# Substitutions in a minibinder against phosphopantetheine adenylyltransferase

The target was phosphopantetheine adenylyltransferase from Bartonella bacilliformis.

Target sequence: MTIAFYAGSFDPITNGHLDVLRGSLLLADKVVVAIGVQAQKQSLFSFEERVDLITQVGRDLLNVGPDRLQVISFNNLLIDTAREIGASFLVRGLRDGTDFDYEMQMAGMNGIMAPELQTVFLPASISGRVITSTLVHQIAAMGGDVTHFVPQNVAQALRLKFKF

Starting binder sequence: EDGITAESFEAAKAFFEAGDFSEEAVRELVRKLRALGASRDEILLMFRYYPSQFLDDDDRDELEAYAAEWDRRIDEVADLSQ

In silico complex, binder last:
Amino acid sequence: MTIAFYAGSFDPITNGHLDVLRGSLLLADKVVVAIGVQAQKQSLFSFEERVDLITQVGRDLLNVGPDRLQVISFNNLLIDTAREIGASFLVRGLRDGTDFDYEMQMAGMNGIMAPELQTVFLPASISGRVITSTLVHQIAAMGGDVTHFVPQNVAQALRLKFKF
Amino acid sequence: EDGITAESFEAAKAFFEAGDFSEEAVRELVRKLRALGASRDEILLMFRYYPSQFLDDDDRDELEAYAAEWDRRIDEVADLSQ
Repeated sequence: MTIAFYAGSFDPITNGHLDVLRGSLLLADKVVVAIGVQAQKQSLFSFEERVDLITQVGRDLLNVGPDRLQVISFNNLLIDTAREIGASFLVRGLRDGTDFDYEMQMAGMNGIMAPELQTVFLPASISGRVITSTLVHQIAAMGGDVTHFVPQNVAQALRLKFKF
Repeated sequence: EDGITAESFEAAKAFFEAGDFSEEAVRELVRKLRALGASRDEILLMFRYYPSQFLDDDDRDELEAYAAEWDRRIDEVADLSQ
């Protein structure tokens, strides 16, 4: 059983994340989405809200259930969590060549600490390369239309958070 | 070059898990990493590595802001520890 480990904040899941998640599901029997929870960082969505949004995307857009898509939290080293769950490889998305140089350094450090866990890089689509959770927060906070950047359920959740 | 070791990773891990990011705590970690042989660039890499685990692959602006803040703080502390 091949398990892909895809860590991030997912606050919220965007169409860029969706591109990478879809690619991960083609490469592995199961994808574990690992939401980092840090005491020092405020999030727009609670952990439970992020689980619900990702689970809905999995069911409604990707046609996968809990046998293929699991969402967990972590608050220590991601390689430690990946080992605990028996992950086969790590997944990171890429937007451009600047991201690649940085991500190769991080993959190298992970490889020192966990040589059995290779990092697989998946490109975002051209449209997904400009999407960030930060940009989505800024647009939604100004009352702007985010429907081109996030799944529909996420767009609705953002309107509720910012009371539109 | 040889400042990236299991011991230096454990020191950085303990720092980030403790959650105390005061100037005093940063100074203590920098001093410890230098004693373990880490160069300035290796220390900066250690500080960038741990928070990158919690950042999305599409949140480059957040990563860049975080890296710039640590660059500034490390430069201030390194001068004090010399």

All structures and binding outcomes described here were computed, not measured.

## Helices 3 and 4 and their connecting loop

With phenylalanine in place of Gln53, on binder helix 3, the complex was predicted to be less tight than that of the starting design. The glutamine had rested against target Leu77 and Leu78 and hydrogen-bonded to the Leu78 backbone. The variant could not be placed reliably, but a phenyl ring cannot make that bond, which may explain the decline. The starting sequence remained the working design.

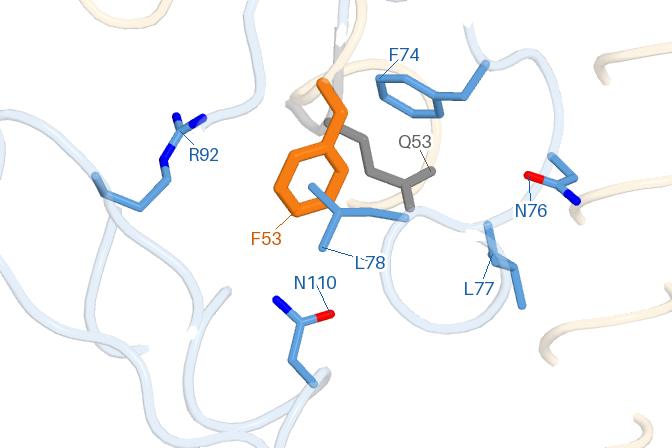
Phenylalanine (orange) in place of Gln53 (gray), with target residues in blue, including Phe74, Leu77 and Leu78. Dashes in these pictures mark polar contacts in a single prediction; the text counts only contacts that most of the models share.

A variant with valine in place of Gln53 and tyrosine in place of Asp59 looked like a far worse binder in the prediction and was dropped. Asp59, in the binder's loop, had only grazed target Thr132, Ser133 and Thr134. Again no dependable pose emerged. Losing the glutamine's hydrogen bond and crowding the loop were both plausible causes, but could not be separated.

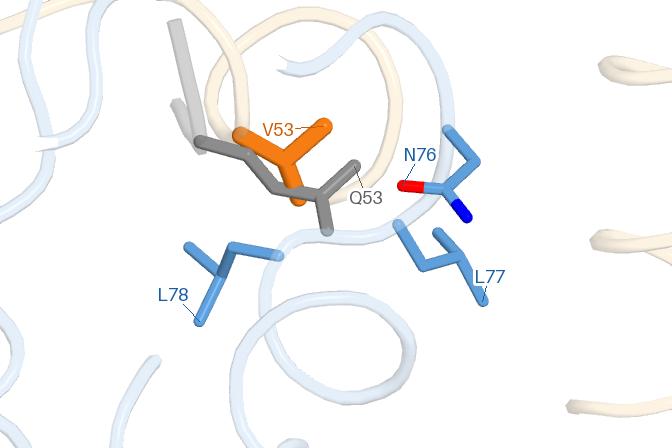
Valine in place of Gln53, shown with target Asn76, Leu77 and Leu78.

With valine in place of Leu63, on helix 4, the modelled binder appeared to match the working design. Leucine had packed against target Tyr102, which the shorter valine scarcely reached, so close packing here seemed to contribute little. Leucine was retained.

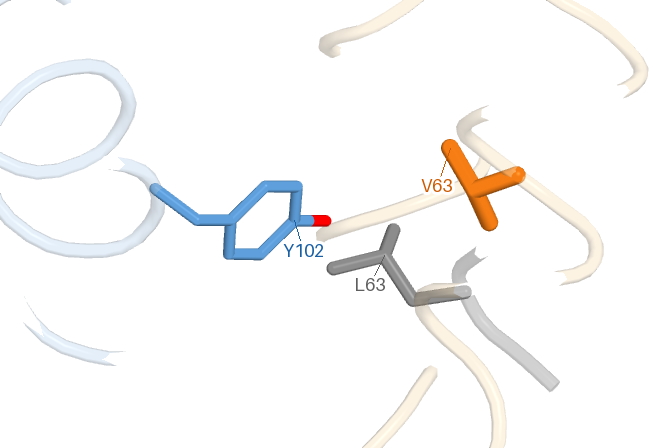
Valine in place of Leu63, shown with target Tyr102.

The variant with histidine in place of Leu55 was expected to bind as well as the working design. Both side chains at this loop position made only glancing contact with target Gly8, Lys41 and Arg92, which probably explained the tolerance of a more polar residue. The substitution was not kept.

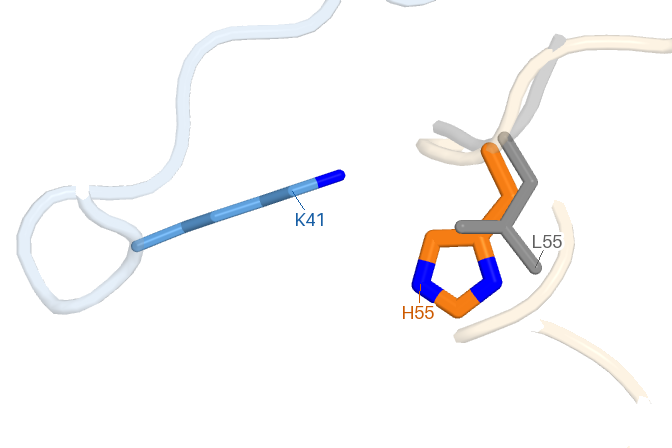
Histidine in place of Leu55, beside target Lys41.

Predicted affinity came out even with valine in place of Leu45, on helix 3. Leucine had touched target Met106 and Met109, whereas valine reached only Met109. In the binder's loop, Asp58 gained a hydrogen bond to target His17 and Asp56 lost one to target Ser9. The shifts were apparently minor or offsetting, and the working design stood.

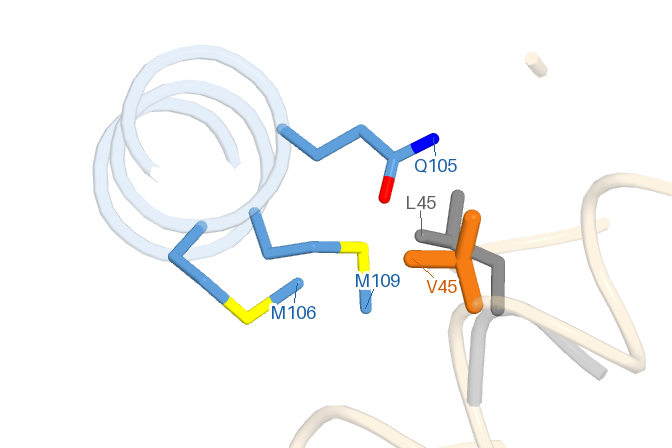
Valine in place of Leu45, with target Gln105, Met106 and Met109.

For phenylalanine in place of Arg60, on helix 4, the prediction was that binding probably persisted unchanged. Arginine had lain against target Thr98 and formed a salt bridge with Asp99. The ring packed against both, so either packing compensated for the salt bridge or the bridge was worth little. Arginine stayed.

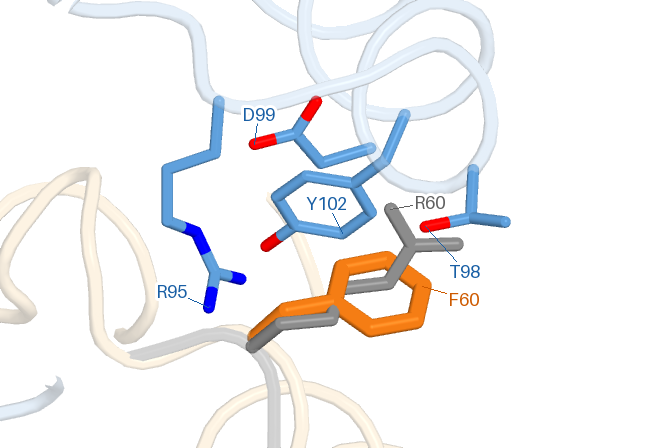
Phenylalanine in place of Arg60, with target Arg95, Thr98, Asp99 and Tyr102.

With alanine in place of Asp57, the complex was predicted to be tighter, and this variant became the working design. The loop aspartate had hydrogen-bonded to target Tyr6 and the Gly93 backbone. Alanine instead lay against target Arg95 and bonded to it through its own backbone. Binder Asp58 gained backbone hydrogen bonds with target Ser133, while binder Asp56 lost its hold on target Ser9. Burying a carboxylate is costly, and removing one from this very acidic loop may have let it settle more favorably.

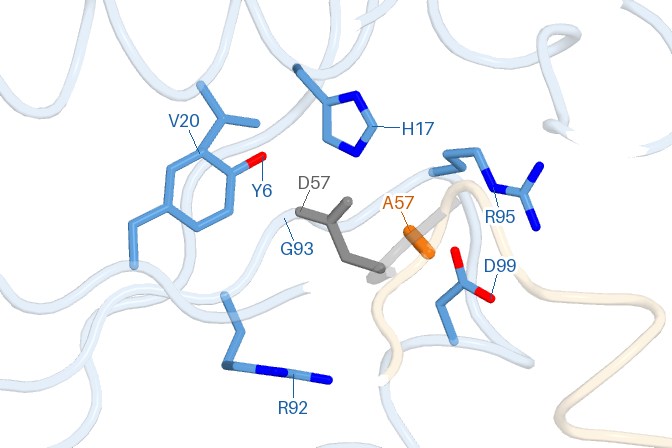
Alanine in place of Asp57, with target residues including Tyr6, Gly93 and Arg95.

## Helix 1 and loop position 56

Valine in place of Lys13, on helix 1, gave what looked like a better binder in the prediction and was carried forward. Lysine had contacted target Leu77 and formed a salt bridge with target Asp80, while valine kept only the Leu77 contact. Binder Glu62 also gained packing against target Lys41. A compact nonpolar side chain may have suited the leucine well enough to outweigh the lost ion pair.

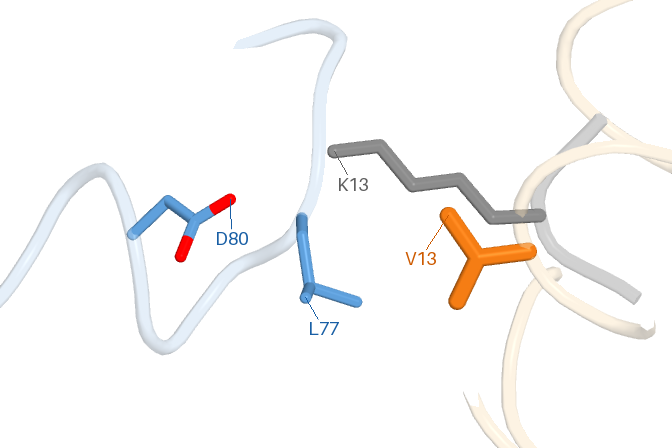
Valine in place of Lys13, with target Leu77 and Asp80.

With isoleucine in place of the new Val13, the binder was predicted to match the working design. Either residue rested on target Leu77, suggesting that valine already supplied the useful nonpolar surface. Valine was retained.

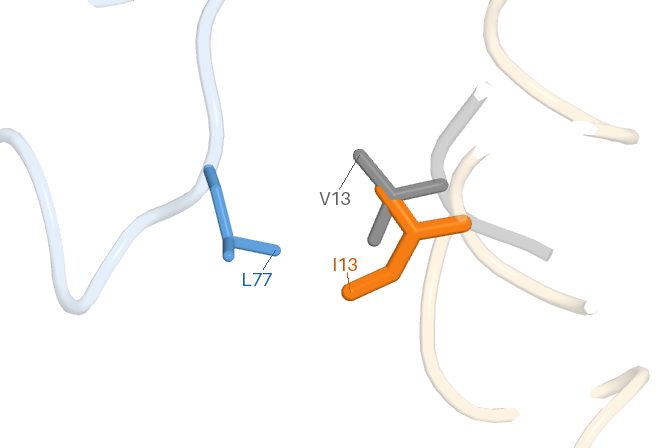
Isoleucine in place of Val13, beside target Leu77.

The variant with serine in place of Asp56 was expected to bind about as well as the working design. Serine preserved this loop position's hydrogen bond to target His17 but gave up contact with target Gly8, and binder Asp58 lost some hydrogen bonding. The negative charge at position 56 thus seemed dispensable. The substitution was not adopted.

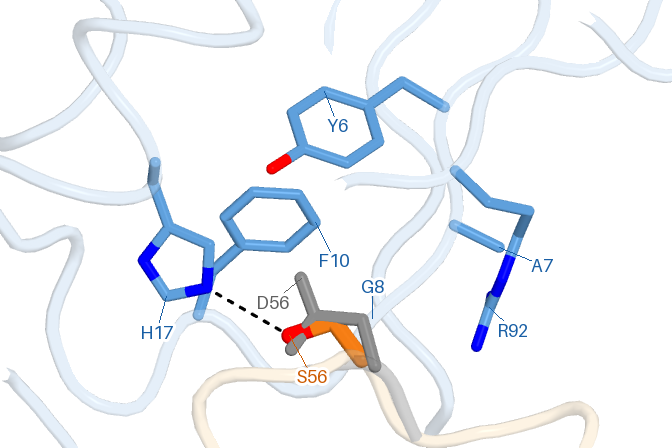
Serine in place of Asp56, with target residues including Gly8, Phe10 and His17.

Computed affinity came out ahead with isoleucine in place of Phe9, on helix 1, and the substitution joined the working design. Phenylalanine had contacted target Leu77, Met109 and Met113. Isoleucine kept the methionines and exchanged Leu77 for target Ile112, while binder Glu10 came to rest against target Met113. The branched aliphatic side chain may have fitted this hydrophobic patch better than a flat ring.

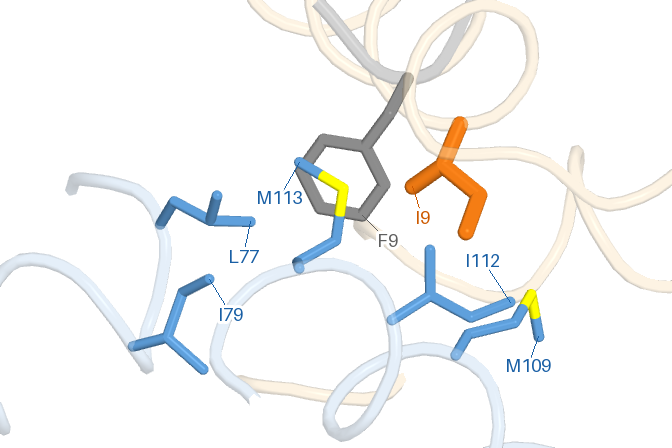
Isoleucine in place of Phe9, with target Leu77, Ile79, Met109, Ile112 and Met113.

## The face of helix 3

For leucine in place of both Met46 and Arg48, predicted binding improved, and the pair was carried forward. Before and after, position 46 only skimmed target Met109, as position 48 did target Tyr102 and Met106. Binder Ser52 gained a hydrogen bond to target Tyr102, and binder Asp59 lost one to target Ser133. These contacts did not clearly explain the gain, and neither substitution could be credited alone.

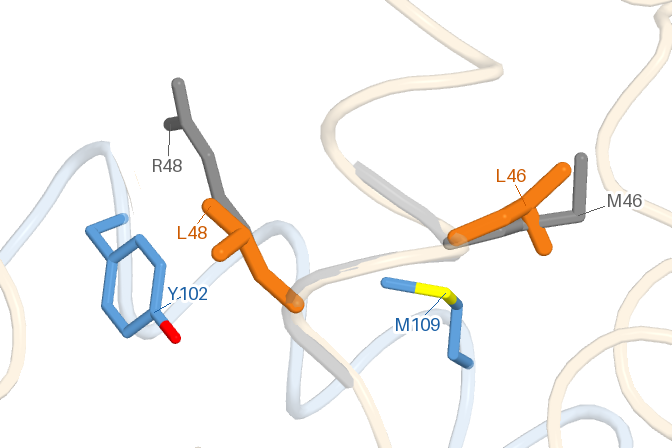
Leucines in place of Met46 and Arg48, with target Tyr102 and Met109.

With serine in place of Leu45 and isoleucine in place of Gln53, the modelled complex was less tight, and the variant was set aside. Serine largely lost the leucine's contact with target Gln105. Isoleucine still lay against target Leu77 and Leu78 but lacked the hydrogen bond to the Leu78 backbone. Every variant replacing Gln53 had thus fared worse, consistent with a role for that bond, although the serine may have contributed here.

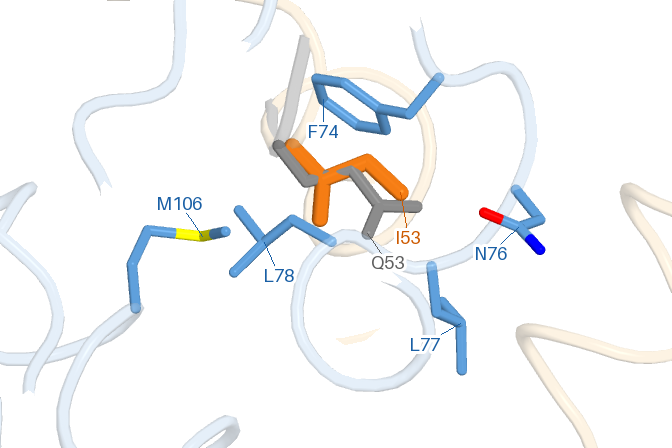
Isoleucine in place of Gln53, with target residues including Phe74, Leu77 and Leu78.

## Helix 4 and the loops

Phenylalanine in place of Leu63 looked neither better nor worse for predicted binding and was not kept. The ring packed against target Tyr102 as leucine had. Together with the valine result, this suggested a position tolerant of nonpolar side chains of different sizes.

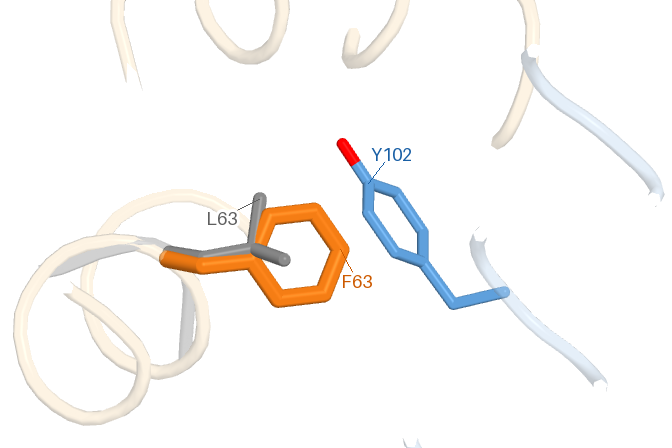
Phenylalanine in place of Leu63, beside target Tyr102.

With lysine in place of Arg60, the modelled binder appeared to equal the working design, which was left unchanged. Both residues lay against the like-charged target Arg95, but lysine lost arginine's salt bridges to target Asp96 and Asp99. As with phenylalanine at this position, ion pairing seemed unnecessary.

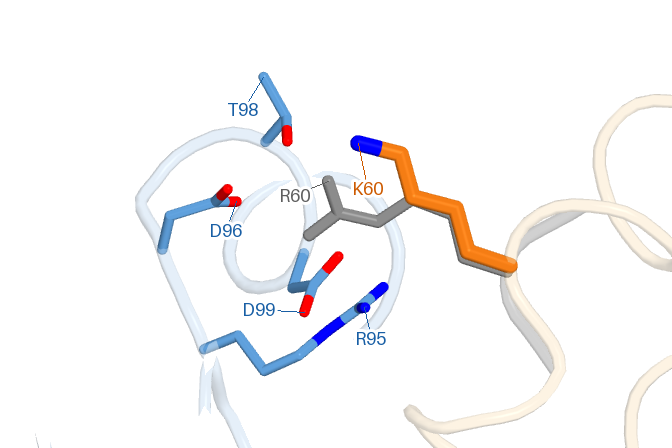
Lysine in place of Arg60, with target Arg95, Asp96, Thr98 and Asp99.

The variant with tyrosine in place of both Ile4 and Asp56 was expected to bind less tightly and was discarded. Position 4, in the N-terminal loop, still touched target Met109. Tyr56 made no stable contact, forfeiting the aspartate's packing against target Gly8 and His17 and its hydrogen bond to His17. Binder Asp58 also lost its bond to target Thr14. Since serine had been tolerated at position 56, excess bulk there was a plausible cause, though neither tyrosine was tested alone.

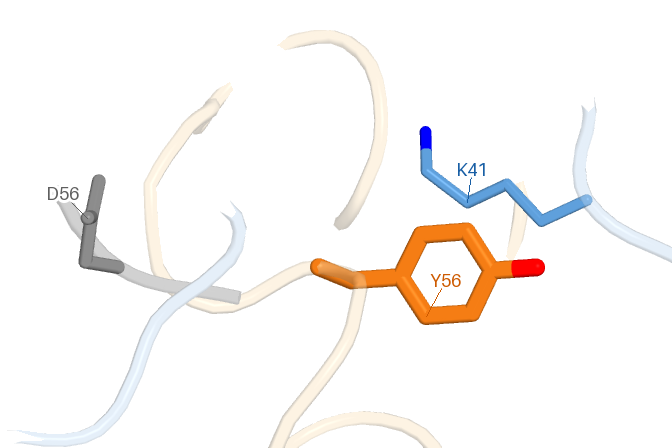
Tyrosine in place of Asp56, shown with target Lys41 and with the previous binder superposed on the new pose.

## The interface as a whole

The best design carried isoleucine in place of Phe9, valine in place of Lys13, leucines in place of Met46 and Arg48, and alanine in place of Asp57. It was predicted to bind far better than the starting design.

Final binder sequence: EDGITAESIEAAVAFFEAGDFSEEAVRELVRKLRALGASRDEILLLFLYYPSQFLDADDRDELEAYAAEWDRRIDEVADLSQ

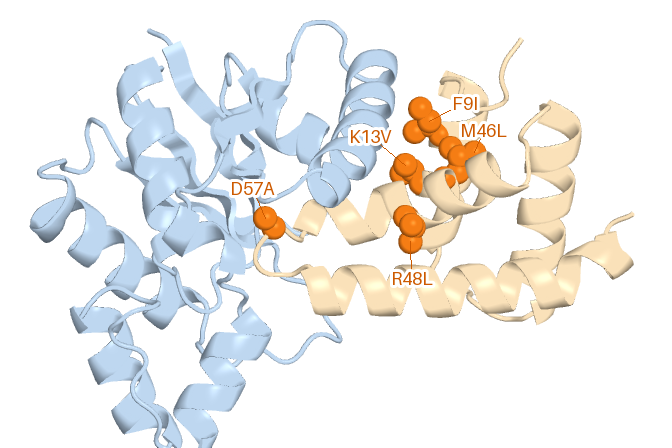
The final complex, with the target in pale blue, the binder in pale orange and side chains that differ from the start as orange spheres.

The predictions favored branched aliphatic side chains on helix 1: isoleucine at position 9 against target Met109, Ile112 and Met113, and valine or isoleucine at position 13 against target Leu77. On helix 3 they favored glutamine at position 53, bonded to the target Leu78 backbone, and the leucine pair at positions 46 and 48. Binder Tyr49, bonded to target Asn110, and binder Phe54, against target Phe74, also carried the modelled interface but were never varied.

In the loop, the predictions favored alanine over aspartate at position 57 and accepted a small polar residue at position 56 that could bond to target His17. Binder Asp58, also never varied, linked the loop to target Thr14, His17 and Ser133. Binder positions 55, 60 and 63 tolerated the substitutions tried, and salt bridges from positions 13 and 60 were dispensable. The predictions argued against nonpolar replacements for Gln53 and, less certainly because they were tested only alongside other substitutions, against tyrosine at position 56 or 59 and serine at position 45.